# Designing a nanobody against an anti-sigma factor antagonist

The target is an anti-sigma factor antagonist from Pseudomonadota, and the binder is a 113-residue nanobody.

Target sequence: MNLTTETVDGKTVLRLGEPRLDAHNSGELKDFMLRLLEGGGRHLIVDLSPVSFIDSSGLGALLSGQKNAALRSGAFMLAGLQPRVHAMFELTRLHRVFEIYSTVEDALRGE

Starting nanobody: EVQLVESGGGVVQPGGSLRLSCVASRILFRFLDFAWYRQTPGNQRDWLATIDDDGSTKYADSVKGRFTVSRDNAKNTVYLQMNSLRPEDTALYYCRDELLDYWGQGTLVTVSS

The two are predicted to dock like this:
Amino acid sequence: MNLTTETVDGKTVLRLGEPRLDAHNSGELKDFMLRLLEGGGRHLIVDLSPVSFIDSSGLGALLSGQKNAALRSGAFMLAGLQPRVHAMFELTRLHRVFEIYSTVEDALRGE
Amino acid sequence: EVQLVESGGGVVQPGGSLRLSCVASRILFRFLDFAWYRQTPGNQRDWLATIDDDGSTKYADSVKGRFTVSRDNAKNTVYLQMNSLRPEDTALYYCRDELLDYWGQGTLVTVSS
């Protein structure tokens, strides 16, 4: 899975360089986020702007990231959801769970 | 959409056992945390037990050693095994989706002779 990280103002921006987040790659994403949090990262911003498709396994991986961040008194934010992906969050009621921003820049500002 | 349906309540003698079930109609069931609560008339709901997605459990002191929470992800079901029941365990029992704050309608447990 194509994952890149960048530290900006003490926050970790995790970019998914894949058009799909599904059963084939969600386990790898889940494990990667957990390692970042175990390693001391407390503020994750997940950049989903490249992602055009997500299924229940992908949503499950993001839920795991949220839960693991919360357990460590950290923050977990999503950014750049394409309209089709955002609709999936609304259908599953997960838009109520996550802090969602239009862009990574907005997430970094807390706006 | 989340629906939580509790069942397995009934009337039992002191010292008896019951197993409650909570069926959740959610495609994300295996990723969710669930809890059991109970409520007596005139009181707020009391937390009893939590089971997280990996099967880790926590219990209120009042039920430790008597109640066991478990889950079956293949059946989208959470269980509460209640042993050594006492009259003070008489209550309406609820399951709850801890993430999205959805509640079932409850199942009544009555412990009396």

The site spans target helix residues S56, S57, L59, G60, L63, Q66, K67 and T92, and loop residues R93, L94, R96 and V97. Numbering is sequential along each chain and follows no antibody scheme. All structures and binding effects here are computed, with none tested experimentally.

Each design makes substitutions in the binder's running best, initially the starting nanobody.

## 1. Positions 33, 99 and 102

Q: What would you expect from D33->Q + L99->W + Y102->W?

A: Expect weaker binding, likely. CDR1 loses a charge and CDR3 gains two bulky rings. Neither this design nor the start docks convincingly, so contacts cannot explain the drop.

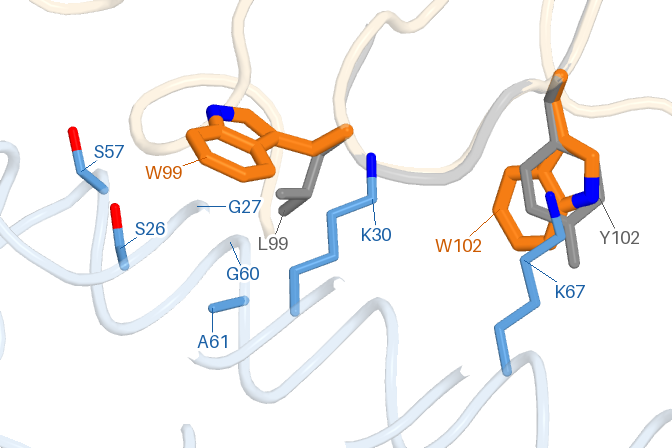
L99->W + Y102->W near target K30, S57 and K67, with the old binder overlaid on the new pose, old side chains gray, new ones orange and target residues blue. These views use one predicted model apiece and draw its polar contacts as dashes; the description keeps to bonds found in a majority of the models.

## 2. Position 99

Q: Assuming the L99->R variant were built, would it beat the running best?

A: Most likely yes, by a wide margin. The leucine version has no reliable pose, whereas R99 in CDR3 rests against target L63 and hydrogen-bonds to its backbone and to Q66. Arginine probably suits this spot by combining a greasy stem with a hydrogen-bonding tip. This becomes the running best.

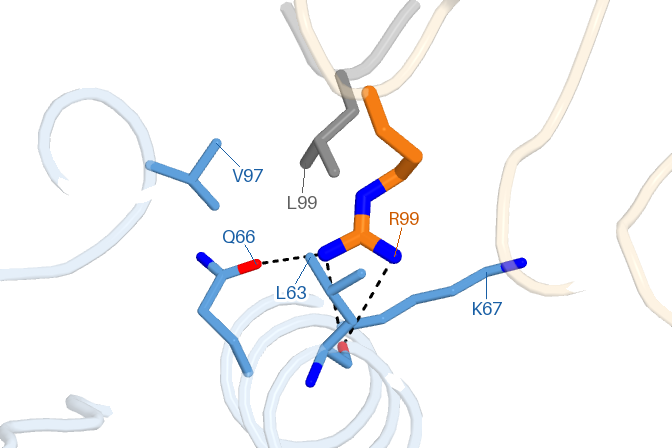
L99->R with target L63, Q66, K67 and V97.

## 3. Positions 27, 31 and 52

Q: Does the I27->D + F31->M + D52->G variant lose affinity?

A: Yes, a large loss is predicted. In CDR1, I27 lies against target S56, and F31 covers S56, S57 and G60. D52 in CDR2 forms a salt bridge with target K67. The variant has no dependable pose, and any of the three substitutions could be responsible.

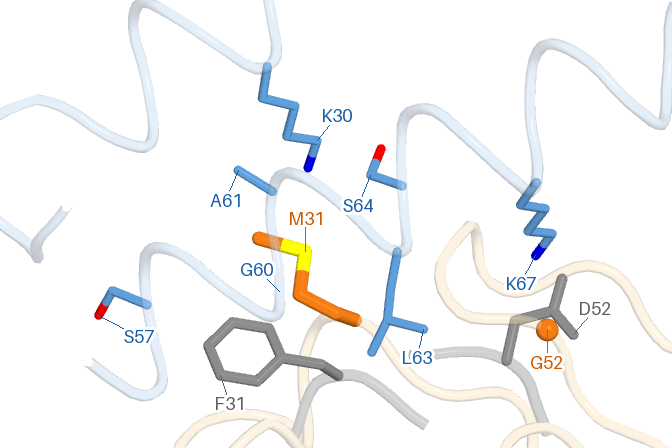
F31->M + D52->G with target S57, G60 and K67.

## 4. Position 100

Q: Does L100->W leave binding intact?

A: No, predicted binding is badly impaired. L100 in CDR3 only grazes target T92, R93, L94 and V97, yet tryptophan leaves the pose uncertain. Its broad, rigid ring may not fit there.

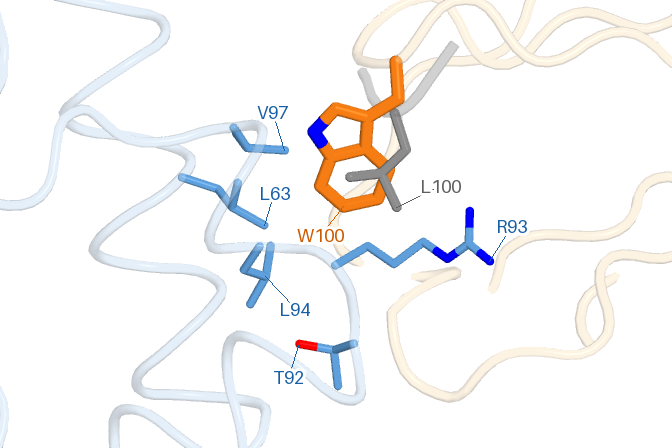
L100->W with target T92, R93, L94 and V97.

## 5. Positions 29, 99 and 101

Q: How does F29->I + R99->N + D101->G change affinity?

A: It probably lowers it sharply, and no clear pose remains. F29 in CDR1 and D101 in CDR3 have no lasting target contacts in the running best. Asparagine may be too short to replace R99 at target L63 and Q66, though the other substitutions could disturb the loops.

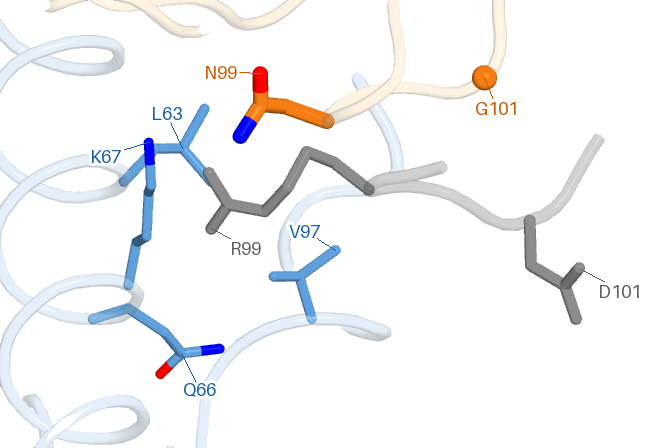
R99->N + D101->G with target L63, Q66 and K67.

## 6. Positions 33, 99 and 102

Q: What would you expect from D33->Y + R99->T + Y102->W?

A: Expect much weaker binding. The substitutions replace D33, which pairs with target K67, along with R99 and Y102, which leans on and hydrogen-bonds to target R93. Docking becomes unreliable, plausibly because several polar anchors change together.

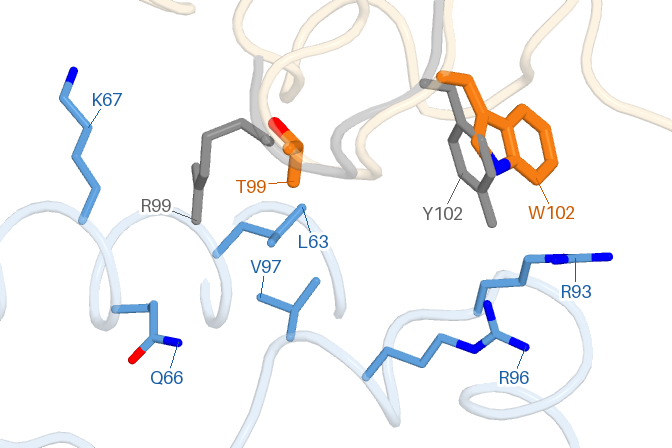
R99->T + Y102->W with target L63, Q66 and R93.

## 7. Position 32

Q: If built, would the L32->A variant beat the running best?

A: Probably not; it would fall far short. L32 only brushes target L63, so contacts hardly explain why the pose dissolves. Leucine's bulk may support the shape of CDR1.

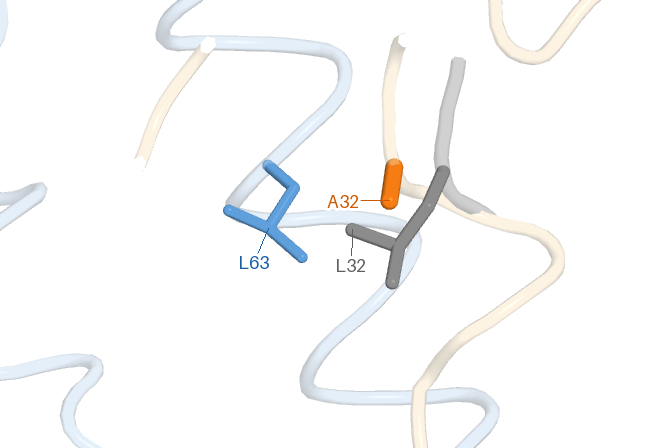
L32->A with target L63.

## 8. Positions 28, 30 and 31

Q: Does the L28->D + R30->I + F31->L variant lose affinity?

A: Yes, heavily in the model, with no settled pose. In CDR1, L28 nestles among target S56, L59, T92 and L94, R30 hydrogen-bonds to S57, and F31 covers G60. Placing a charge against target leucines is a plausible cost, but it is not tested alone.

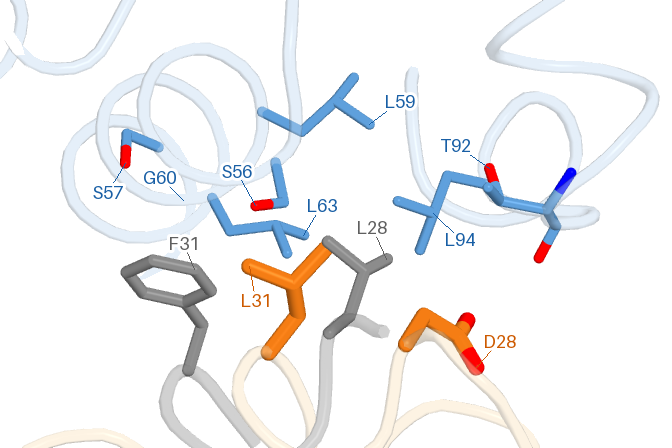
L28->D + F31->L with target S56, L59, G60 and L94.

## 9. Positions 31, 33 and 100

Q: Does F31->T + D33->Q + L100->Y leave binding intact?

A: No, computed binding falls steeply and the pose is doubtful. Threonine lacks the ring that covers target G60, glutamine cannot form a salt bridge with K67, and tyrosine may crowd the T92 region. These effects cannot be separated.

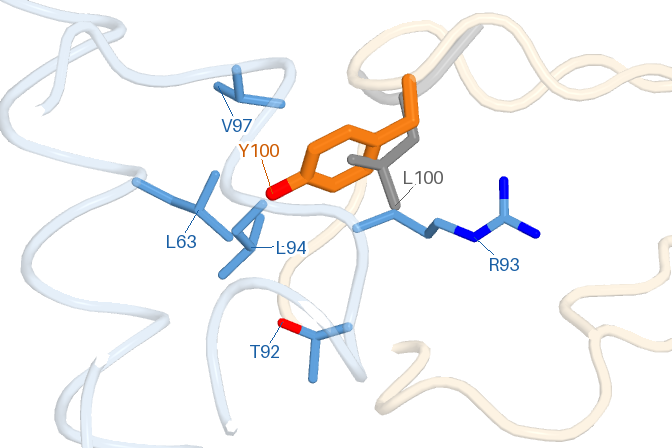
L100->Y with target T92, R93, L94 and V97, the variant overlaid on the earlier pose.

## 10. Position 32

Q: How does L32->S change affinity?

A: It probably lowers it greatly. As with alanine, a light touch on target L63 gives way to uncertain docking. Both small replacements fare poorly, suggesting that size matters here.

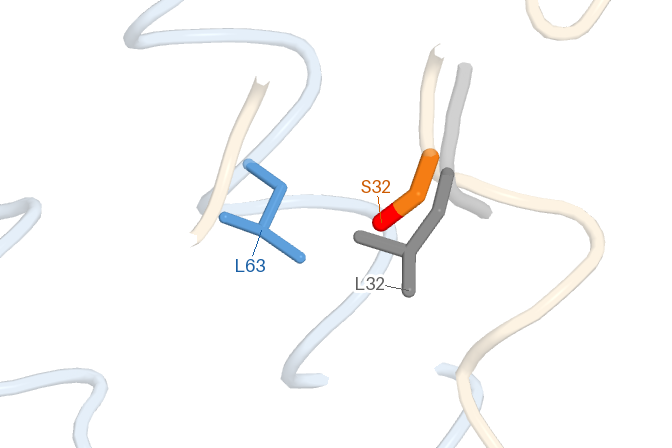
L32->S with target L63.

## 11. Position 26

Q: What would you expect from R26->N?

A: Expect stronger binding, probably. Both residues at this CDR1 position hydrogen-bond to the backbone of target T92. With asparagine, binder I27 also meets T92, while L100 settles against target R93 and gains a backbone hydrogen bond to R96. A shorter, neutral residue may let the binder sit closer to this positively charged loop. This becomes the running best.

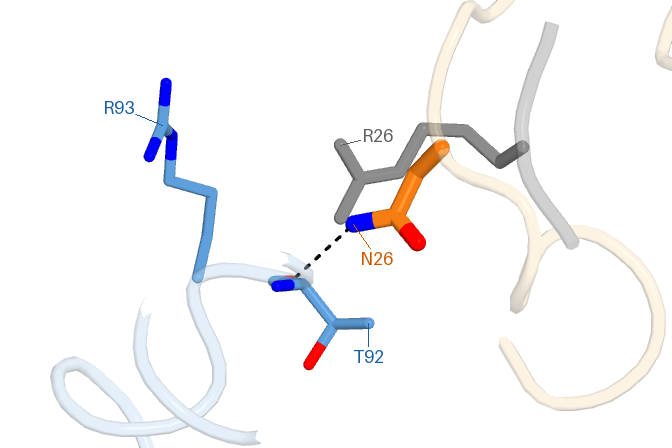
R26->N with target T92 and R93.

## 12. Positions 26, 99 and 101

Q: If built, would N26->R + R99->L + D101->G beat the running best?

A: Probably not; it would trail far behind, without a trustworthy pose. It reverses both earlier gains, and leucine cannot supply R99's side-chain hydrogen bonds to target L63 and Q66. It also replaces D101, whose backbone now bonds to target R96.

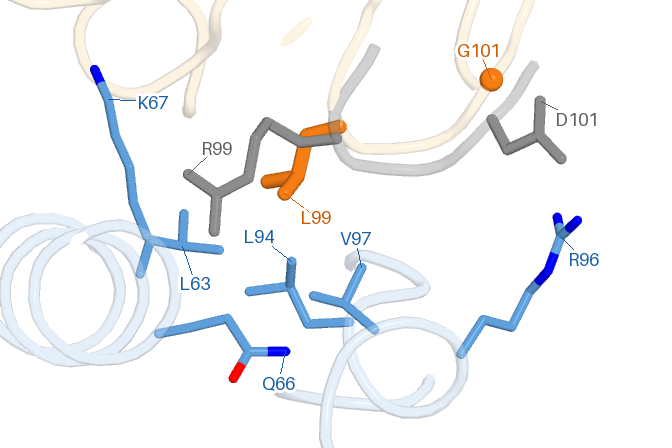
R99->L + D101->G with target L63, Q66 and R96.

## 13. Position 100

Q: Does the L100->I variant lose affinity?

A: No, predicted affinity is about the same. Isoleucine, similar in size and greasiness, keeps the contacts with target R93, L94 and V97. Target R96 loses its hydrogen bond to this position's backbone and its contact with binder Y102, at little apparent cost. The running best keeps L100.

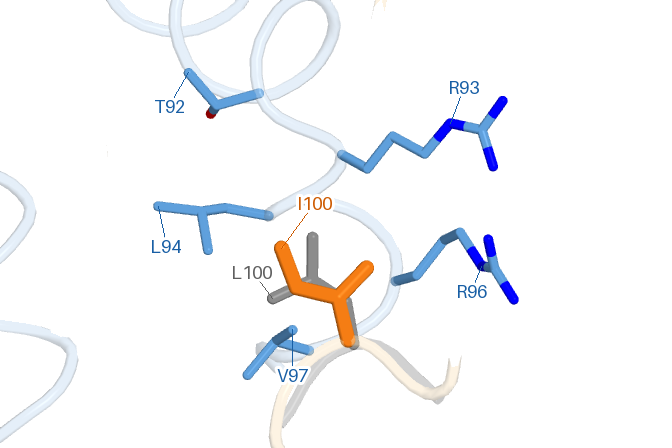
L100->I with target R93, L94, R96 and V97.

## 14. Positions 52, 99 and 101

Q: Does D52->S + R99->K + D101->A leave binding intact?

A: No, modeled binding is far weaker. S52 scarcely reaches target K67, ending that salt bridge. K99 lies against target L63 and V97 and still bonds to Q66, but misses the L63 backbone. Binder positions 100, 101 and 102 also lose contacts with target R96. Lysine may be an incomplete stand-in for arginine, though it is not tested alone.

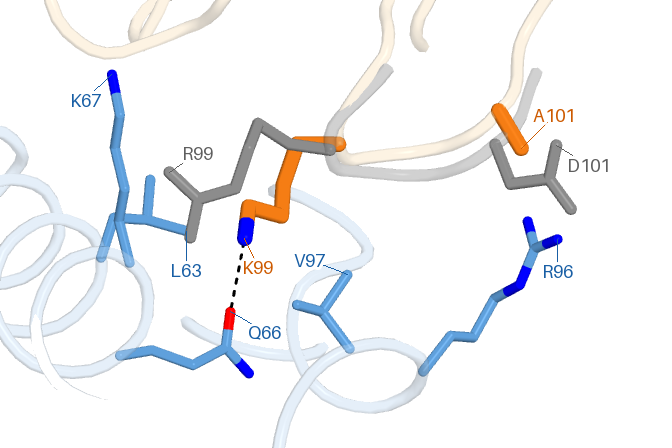
R99->K + D101->A with target L63, Q66, R96 and V97.

## 15. Positions 31, 34 and 100

Q: How does F31->Y + F34->Y + L100->R change affinity?

A: It probably raises it. Y31 covers target S56, S57 and G60 as phenylalanine does, and CDR1 position 34 stays without lasting target contact. R100 still lies along target R93, L94 and V97 and adds a hydrogen bond to the T92 backbone, while the backbone bonds from binder positions 100 and 101 to R96 disappear. The new bond may help, but no substitution can be credited alone. All three enter the running best.

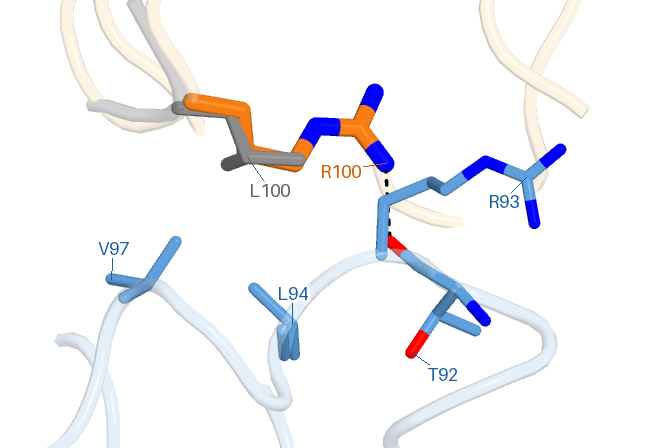
L100->R with target T92, R93, L94 and V97.

## 16. Positions 28, 31 and 33

Q: What would you expect from L28->W + Y31->M + D33->E?

A: Expect much weaker binding. W28 keeps leucine's contacts, reaches target L63 and bonds to the S56 backbone. However, M31 leaves target S56 and S57 for L63 and S64, and E33 loses the K67 salt bridge despite keeping its charge. Binder D101 gains contacts with target R93 and R96, but V2 leaves R93, I27 leaves T92, and R99 loses its L63 backbone bond. The reshaped CDR1 may shift the whole fit.

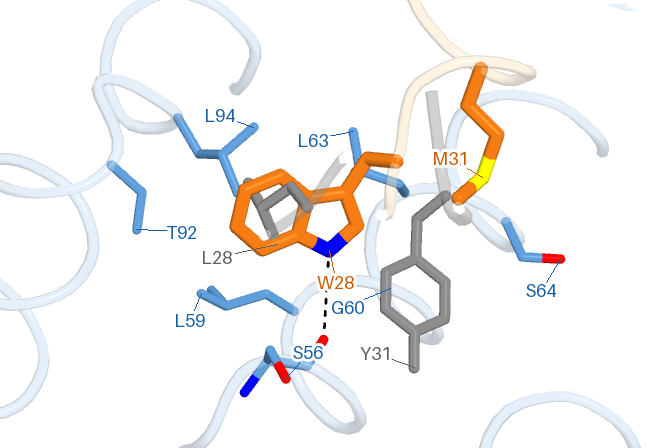
L28->W + Y31->M with target S56, L59, G60, L63 and S64.

## What this target wants

Design 15 is the overall best, with a confidently modeled interface and far stronger predicted binding than the start. It carries R26->N + F31->Y + F34->Y + L99->R + L100->R.

Final nanobody: EVQLVESGGGVVQPGGSLRLSCVASNILFRYLDYAWYRQTPGNQRDWLATIDDDGSTKYADSVKGRFTVSRDNAKNTVYLQMNSLRPEDTALYYCRDERRDYWGQGTLVTVSS

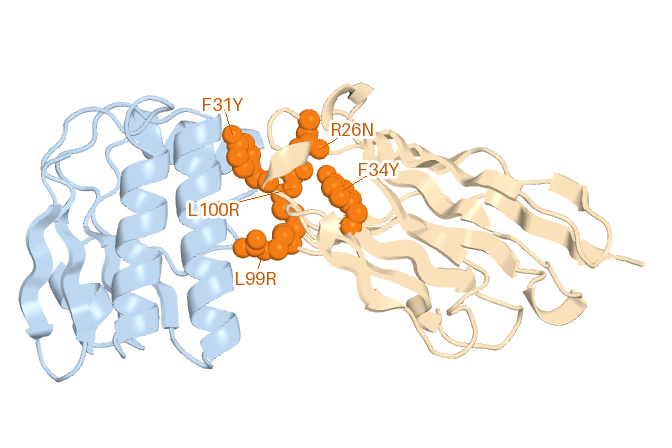
The final complex, target pale blue and binder pale orange, with side chains that differ from the start as orange spheres.

The predictions favor arginine at binder position 99, reaching target L63 and Q66, and asparagine at 26. The best design meets target K67 with three aspartates, D33, D52 and D53. Its hydrophobic I27 and L28 sit by target T92, an aromatic ring at 31 covers S56, S57 and G60, and Y102 and framework V2 rest on R93. Position 100 appears to accept leucine, isoleucine or arginine beside target L94 and V97.

The predictions most directly argue against shrinking L32 or placing tryptophan at 100. They also disfavor replacing R99, D33, D52, L28 or the ring at 31, although that evidence comes mostly from combined substitutions.